Designing a minibinder for a Caulobacteraceae DUF995 domain-containing protein

The starting design is an 88-residue minibinder that lays its second helix across the strands and loops of a DUF995 domain-containing protein from Caulobacteraceae.

Target: MLPMIFALALSAAPAPQSNAMGGDWVVDLSAKESEPYFKGMSLVLEADGRVTGSFYDSAIEAGRWREARGRTCVSFRTSEGKGPYHTSACLKGGAVEGQTWAEHRNFVFVWNARRATPADRAAPWW

Starting design: GIQEFKEELLEVLKEFEELDAAPKIDEEKVKELIRIADETYLQIIHAKAEYEESGNGEEEVKMLKELIELYEATKAVGKFVLRKAQNQ

This is the structural model for those sequences.
Amino acid sequence: MLPMIFALALSAAPAPQSNAMGGDWVVDLSAKESEPYFKGMSLVLEADGRVTGSFYDSAIEAGRWREARGRTCVSFRTSEGKGPYHTSACLKGGAVEGQTWAEHRNFVFVWNARRATPADRAAPWW
Amino acid sequence: GIQEFKEELLEVLKEFEELDAAPKIDEEKVKELIRIADETYLQIIHAKAEYEESGNGEEEVKMLKELIELYEATKAVGKFVLRKAQNQ
């Protein structure tokens, strides 16, 4: 008789998101509508104020979030190779509005993001 | 500017060739170089759109279109090297 199966799920699924800004987003970096350019963003907003995840194929570092003045916003760094990218973004309605400053490139890109679908997550640019 | 974009893509391409020739390919370096090329492409497409809207940037647009072709070639090399690294 076998009463108990000791099943350890070693891979922890991410905790359910308790903040509406959490989850997977498609960031629209297109310069114009006829030439679309998208990148994935995945956000985990932790109860202790940390943000983890990824943006633009890079891990999020030093991510923080706050809810204040009627909005939820994140700030975080990504960095690979050439230098840091600094992102600030806020949830507005069902979308995210943000900007990313690449000081080492003397460039800022201003973007919007929408919720990712399963098809988006299967795309080659994800 | 435009010359800096070209220099960066050519440097990335050179580094892909060096990685491809190495006894063991550093997969994480390949991924980093792909990201660098993609970030340069982002600047290229925004610069091109800006010149197109100015009405006075016909030569710059032509140069930036050529850089998009260079990016596509660079990216193709990067994908090849990445696949090779993942199969070694």

Binder L42 sits among target L29, Y37, F107 and F109, with I45 and H46 extending this nonpolar contact to target A31. Polar contacts surround it: binder E8 and Q43 engage target R105, while binder R35, D38, K48 and E52 form salt bridges with target E80, K39, E35 and K32, respectively. The structures and binding effects described here, however plausible, are only predictions. All mutations are in the binder, and each candidate builds on the best design so far.

1. The E39D/Y41V/Q43E/E52H variant's predicted affinity for the target falls sharply. No reliable pose emerges. The original side chains touch target Y56 and Y85 (position 39), Y37 (41), R105 and F107 (43), and K32 (52), so several contacts are at risk together.

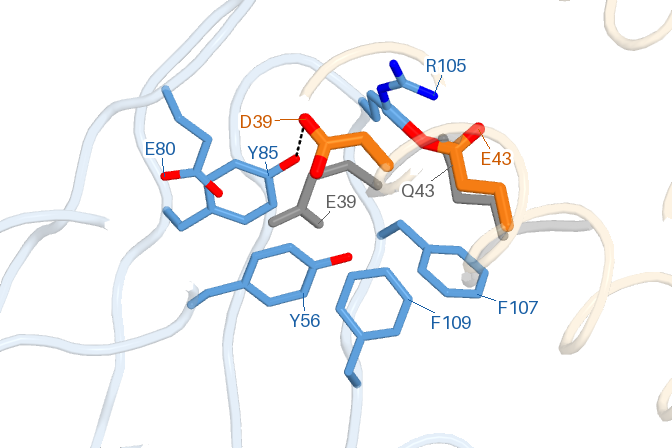
E39D and Q43E near target Y56, Y85, R105 and F107, with old side chains gray, new ones orange and target residues blue. Only one of the repeated predictions is pictured each time, with dashes for its possible hydrogen bonds; the text follows the consensus of the predictions, so the two can differ.

2. K48Q/E52Q is expected to lower affinity. Neither glutamine keeps a steady contact, and the salt bridges to target E35 and K32 disappear. This pair of charges probably helps hold the helix against the target loop.

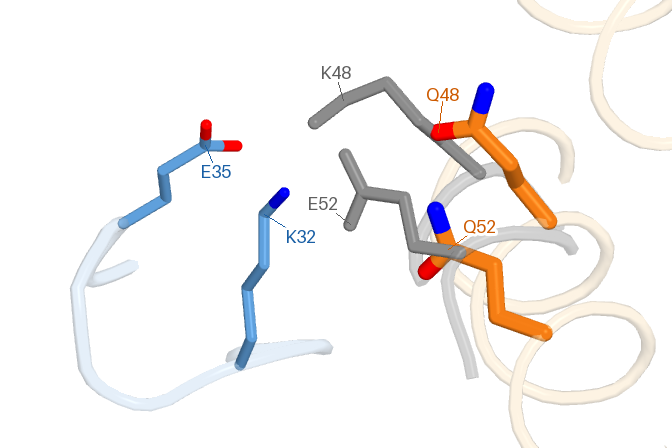
K48Q and E52Q beside target K32 and E35.

3. Judged against the best design so far, the I36R/E39P/Q43E/E53D variant's modelled hold is looser. R36 touches target G81 instead of K82, E43 trades hydrogen bonds to target R105 for a salt bridge, and position 53 stays out of contact. P39 loses target Y85 and may strain the helix, since proline lacks a backbone NH.

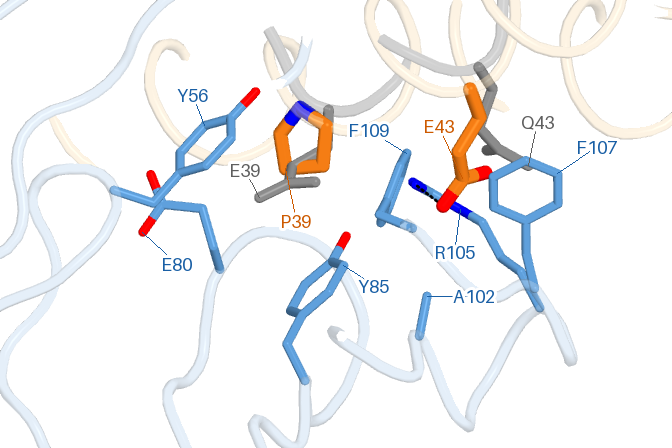
Q43E and E39P near target Y56, E80, R105 and F109.

4. The binder with R35Y/L42F is a weaker predicted hit. Y35 touches more of the target, including Y56, G81 and Y85, but gives up the salt bridge to target E80. F42 keeps leucine's partners. The added bulk may not make up for the lost charge.

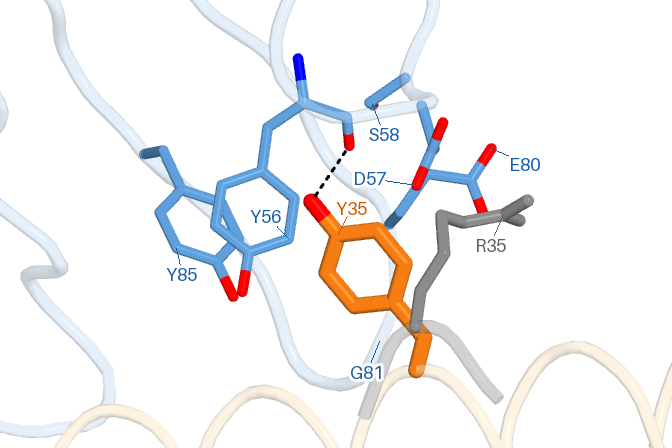
R35Y among target Y56, D57, E80, G81 and Y85.

5. The Q43D/E52Q variant's computed affinity drops steeply. Its placement is uncertain. Aspartate may be too short to reproduce glutamine's contacts with target R105 and F107, and Q52 cannot form a salt bridge with target K32. Candidate 2 also carries E52Q and suffers less, which casts suspicion on Q43D.

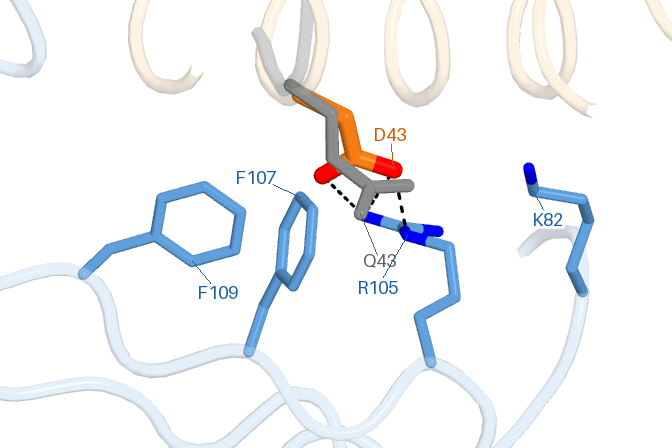
Q43D near target R105, F107 and F109.

6. R35F/I36V/E39S/A49V is expected to lower affinity greatly. F35 only grazes target S58 and E80, and S39 has just faint contact with target Y56 and Y85. V36 rests on target E80 and K82, and V49 on target A31 and K32. Losing two salt bridges, at binder positions 35 and 8, plausibly outweighs this packing.

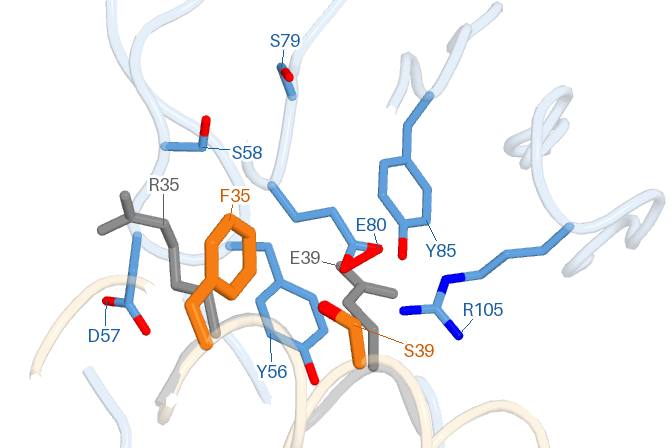
E39S and R35F near target Y56, S58, E80 and Y85.

7. The A37V variant's modelled hold is firmer, and it becomes the best design so far. Neither alanine nor valine steadily touches the target, though binder D38 gains packing against target K39, and binder L42 against target Y56. Valine may act indirectly by settling the helix.

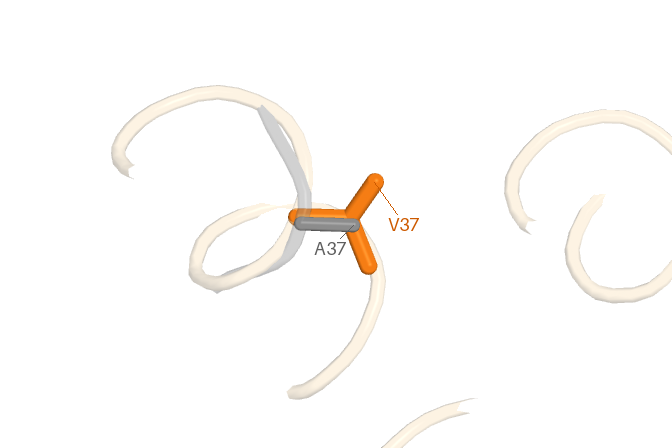
A37V, with no target residue close enough to draw.

8. The binder with E39A/H46Y is a stronger predicted hit, and both mutations are carried forward. A39 leaves target Y56 and Y85 for R105, and removes a negative charge beside target E80. Y46 keeps histidine's hydrogen bond to the target L29 backbone and touches target F107 as well as A31. Reduced repulsion, the larger ring or both could be responsible.

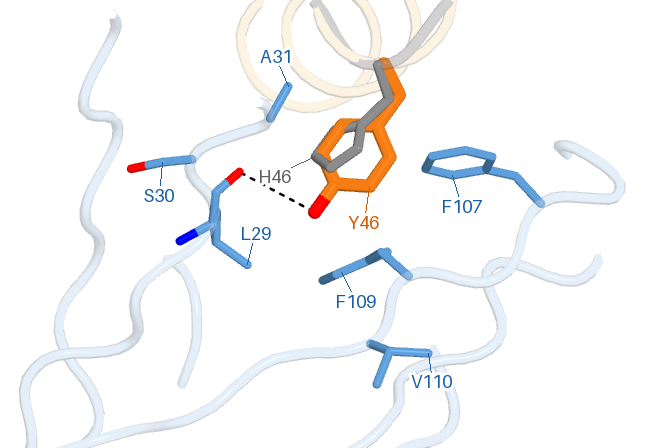
H46Y near target L29, A31 and F107.

9. The E8Q/E32D/R35K/Y41K variant's predicted affinity decreases. Q8 loses the salt bridge to target R105, and the shorter D32 only brushes target G81. K35 keeps target E80 but loses D57 and S58, while K41 still lies on target Y37. Even conservative swaps can thin an interface.

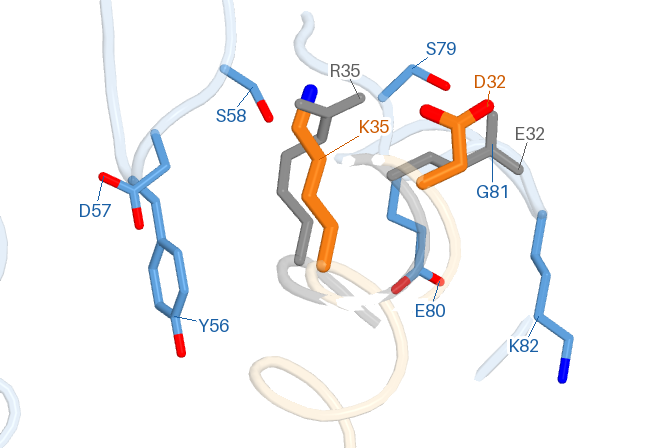
R35K and E32D near target D57, S58, E80 and G81.

10. L19A/A22E/I36R/T40V is expected to raise affinity, and all four mutations are kept. Positions 19 and 22 have no steady target contact, and V40 gives up threonine's hydrogen bond to target R105. R36 lies along target G81 and K82 and makes a backbone-to-backbone hydrogen bond with target E80, while binder E8 gains a salt bridge to target K82. A closer fit to this loop may help, though I36R also appears in the weaker candidate 3 and cannot be credited alone.

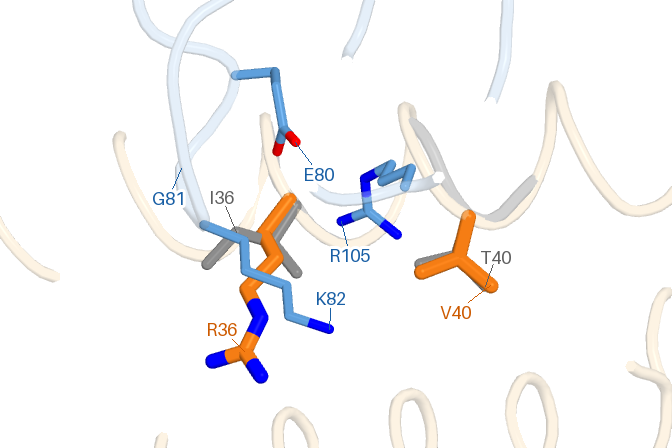
I36R and T40V near target E80, G81, K82 and R105.

11. The E8K/R35A/I45D/E52N variant's modelled hold is far looser. With no dependable pose, we can only reason from the old contacts. K8 would face positive target K82 and R105, and D45 would put a charge against target A31 and Y37. A35 cannot fill arginine's place at target D57 and E80, and N52 cannot form the salt bridge to target K32.

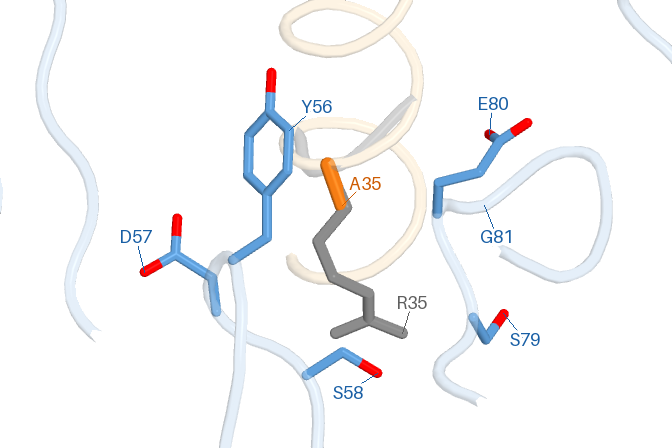
R35A near target D57, S58 and E80, with the variant laid onto the earlier design's pose.

12. The binder with R35E/D38T/L42K/A49G is a much weaker predicted hit. Its position on the target is again unresolved. K42 would bring charge into the aromatic patch, E35 would face acidic target D57 and E80, and T38 removes the charge paired with target K39. G49, replacing a marginal contact, may loosen the helix.

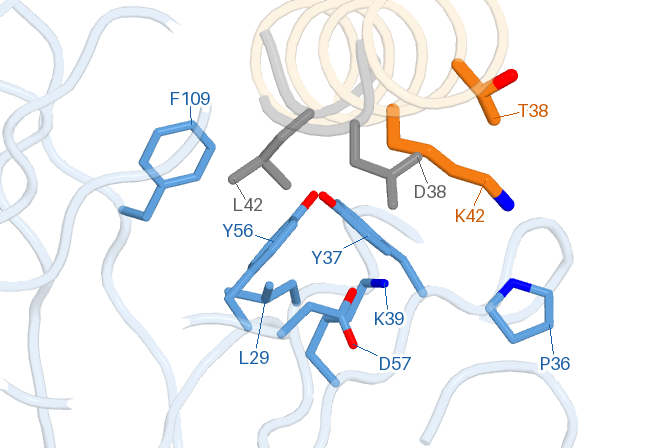
L42K and D38T near target L29, Y37, K39, Y56 and F109.

13. The E32D/R35E/R36A/L42I variant's computed affinity falls a long way. D32 still touches target G81, but E35 keeps only a hydrogen bond to target S58, and A36 only packing on target K82. I42 picks up target L29 while losing Y56 and F107. Both the loop contacts and the nonpolar center appear to suffer.

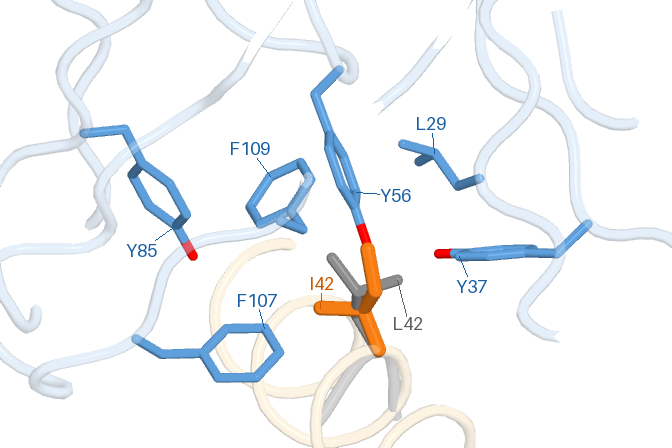
L42I among target L29, Y37, Y56, F107 and F109.

14. K24E/Y46F is expected to leave affinity about the same, and it is not adopted. Position 24 lies in a binder loop without steady target contact. F46 loses target F109 but still covers A31 and F107, suggesting that the ring matters more than tyrosine's hydroxyl.

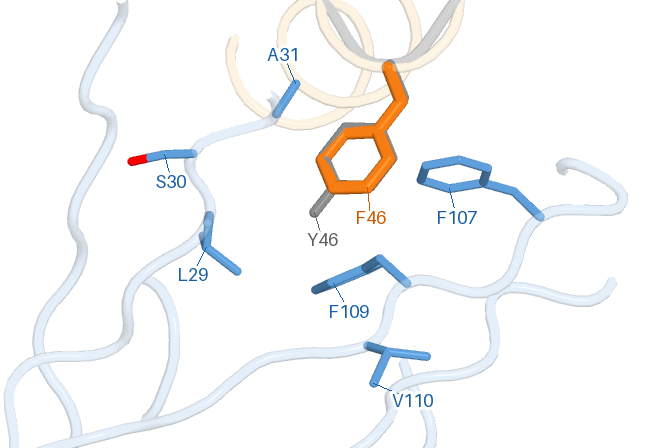
Y46F near target A31, F107 and F109.

15. The R36I/Y46H variant's modelled hold is looser. Both positions revert to their starting residues. I36 loses target G81 and the backbone bond to E80, and H46 loses target F109. Since F46 loses that same contact without evident cost, position 36 or histidine's greater polarity may explain the decline.

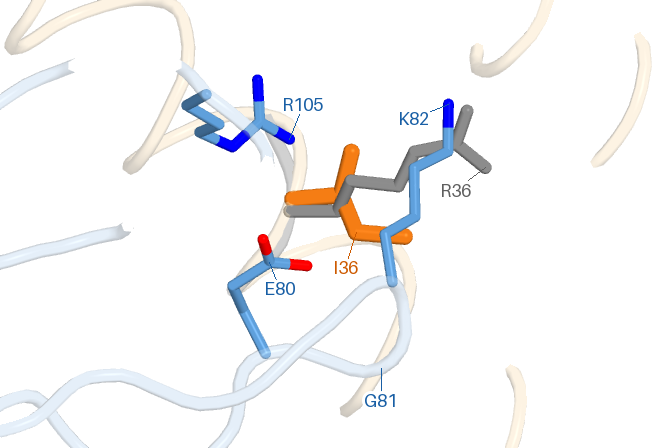
R36I beside target E80, G81, K82 and R105.

16. The binder with D38L is a far weaker predicted hit. The salt bridge to target K39 and the backbone hydrogen bond to target Y56 vanish. The binder shifts, leaving L38 grazing target S88 and Q99 and costing binder R35 and R36 some of their loop contacts. This single mutation suggests that aspartate anchors the pose, despite the like charge of target D57 nearby.

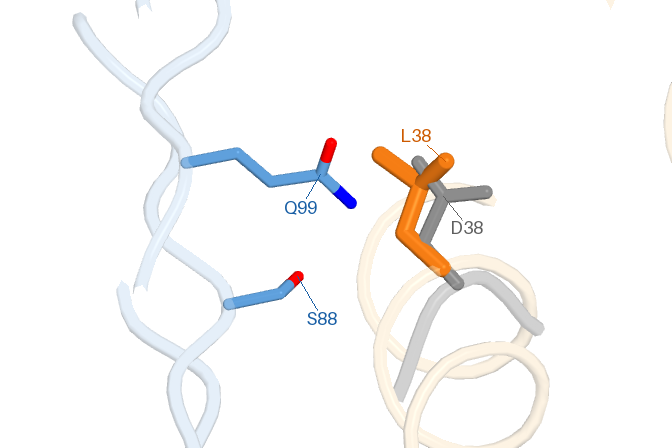
D38L near target S88 and Q99, with the old binder laid onto the new pose.

17. The R36K variant's predicted affinity is roughly maintained, and R36 stays. Lysine preserves the backbone bond to target E80 and the packing on target G81 and K82. Either long, basic side chain seems to serve here.

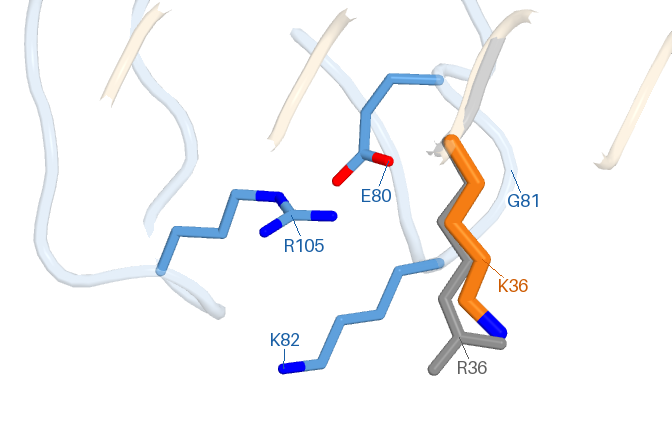
R36K beside target E80, G81, K82 and R105.

The best design overall is candidate 10, which carries L19A/A22E/I36R/A37V/E39A/T40V/H46Y. It has a confidently modelled interface and is predicted to bind far better than the start.

Final design: GIQEFKEELLEVLKEFEEADAEPKIDEEKVKELIRRVDAVYLQIIYAKAEYEESGNGEEEVKMLKELIELYEATKAVGKFVLRKAQNQ

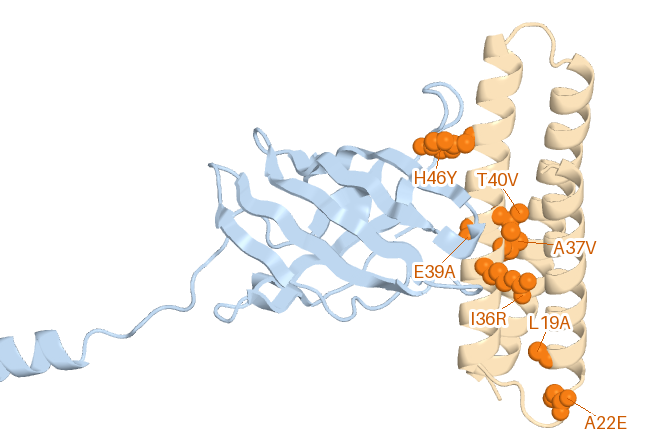
The whole final complex, with the target pale blue, the binder pale orange and side chains that differ from the start as orange spheres.

The predictions favor a helix with a nonpolar center and well-matched polar edges. At the center, they favor binder L42 against target Y37, Y56, F107 and F109, with I45 and a tyrosine or phenylalanine at 46 reaching target A31. Behind the interface, valine is preferred to alanine at binder position 37.

Around that center, the clearest preference is for binder D38 opposite target K39. The models also favor arginine at binder position 35 and arginine or lysine at 36 along the target's E80 loop, and alanine at 39 in combination with Y46. Binder Q43 suits target R105, binder E8 suits target K82 and R105, and binder K48 and E52 complement target E35 and K32.

The predictions argue against leucine at 38, charges at 42 or 45, acidic residues at 35 or 43, proline at 39, and removal of the outer salt bridges. Apart from D38L, these cautions come from combined mutations, so each is less certain individually.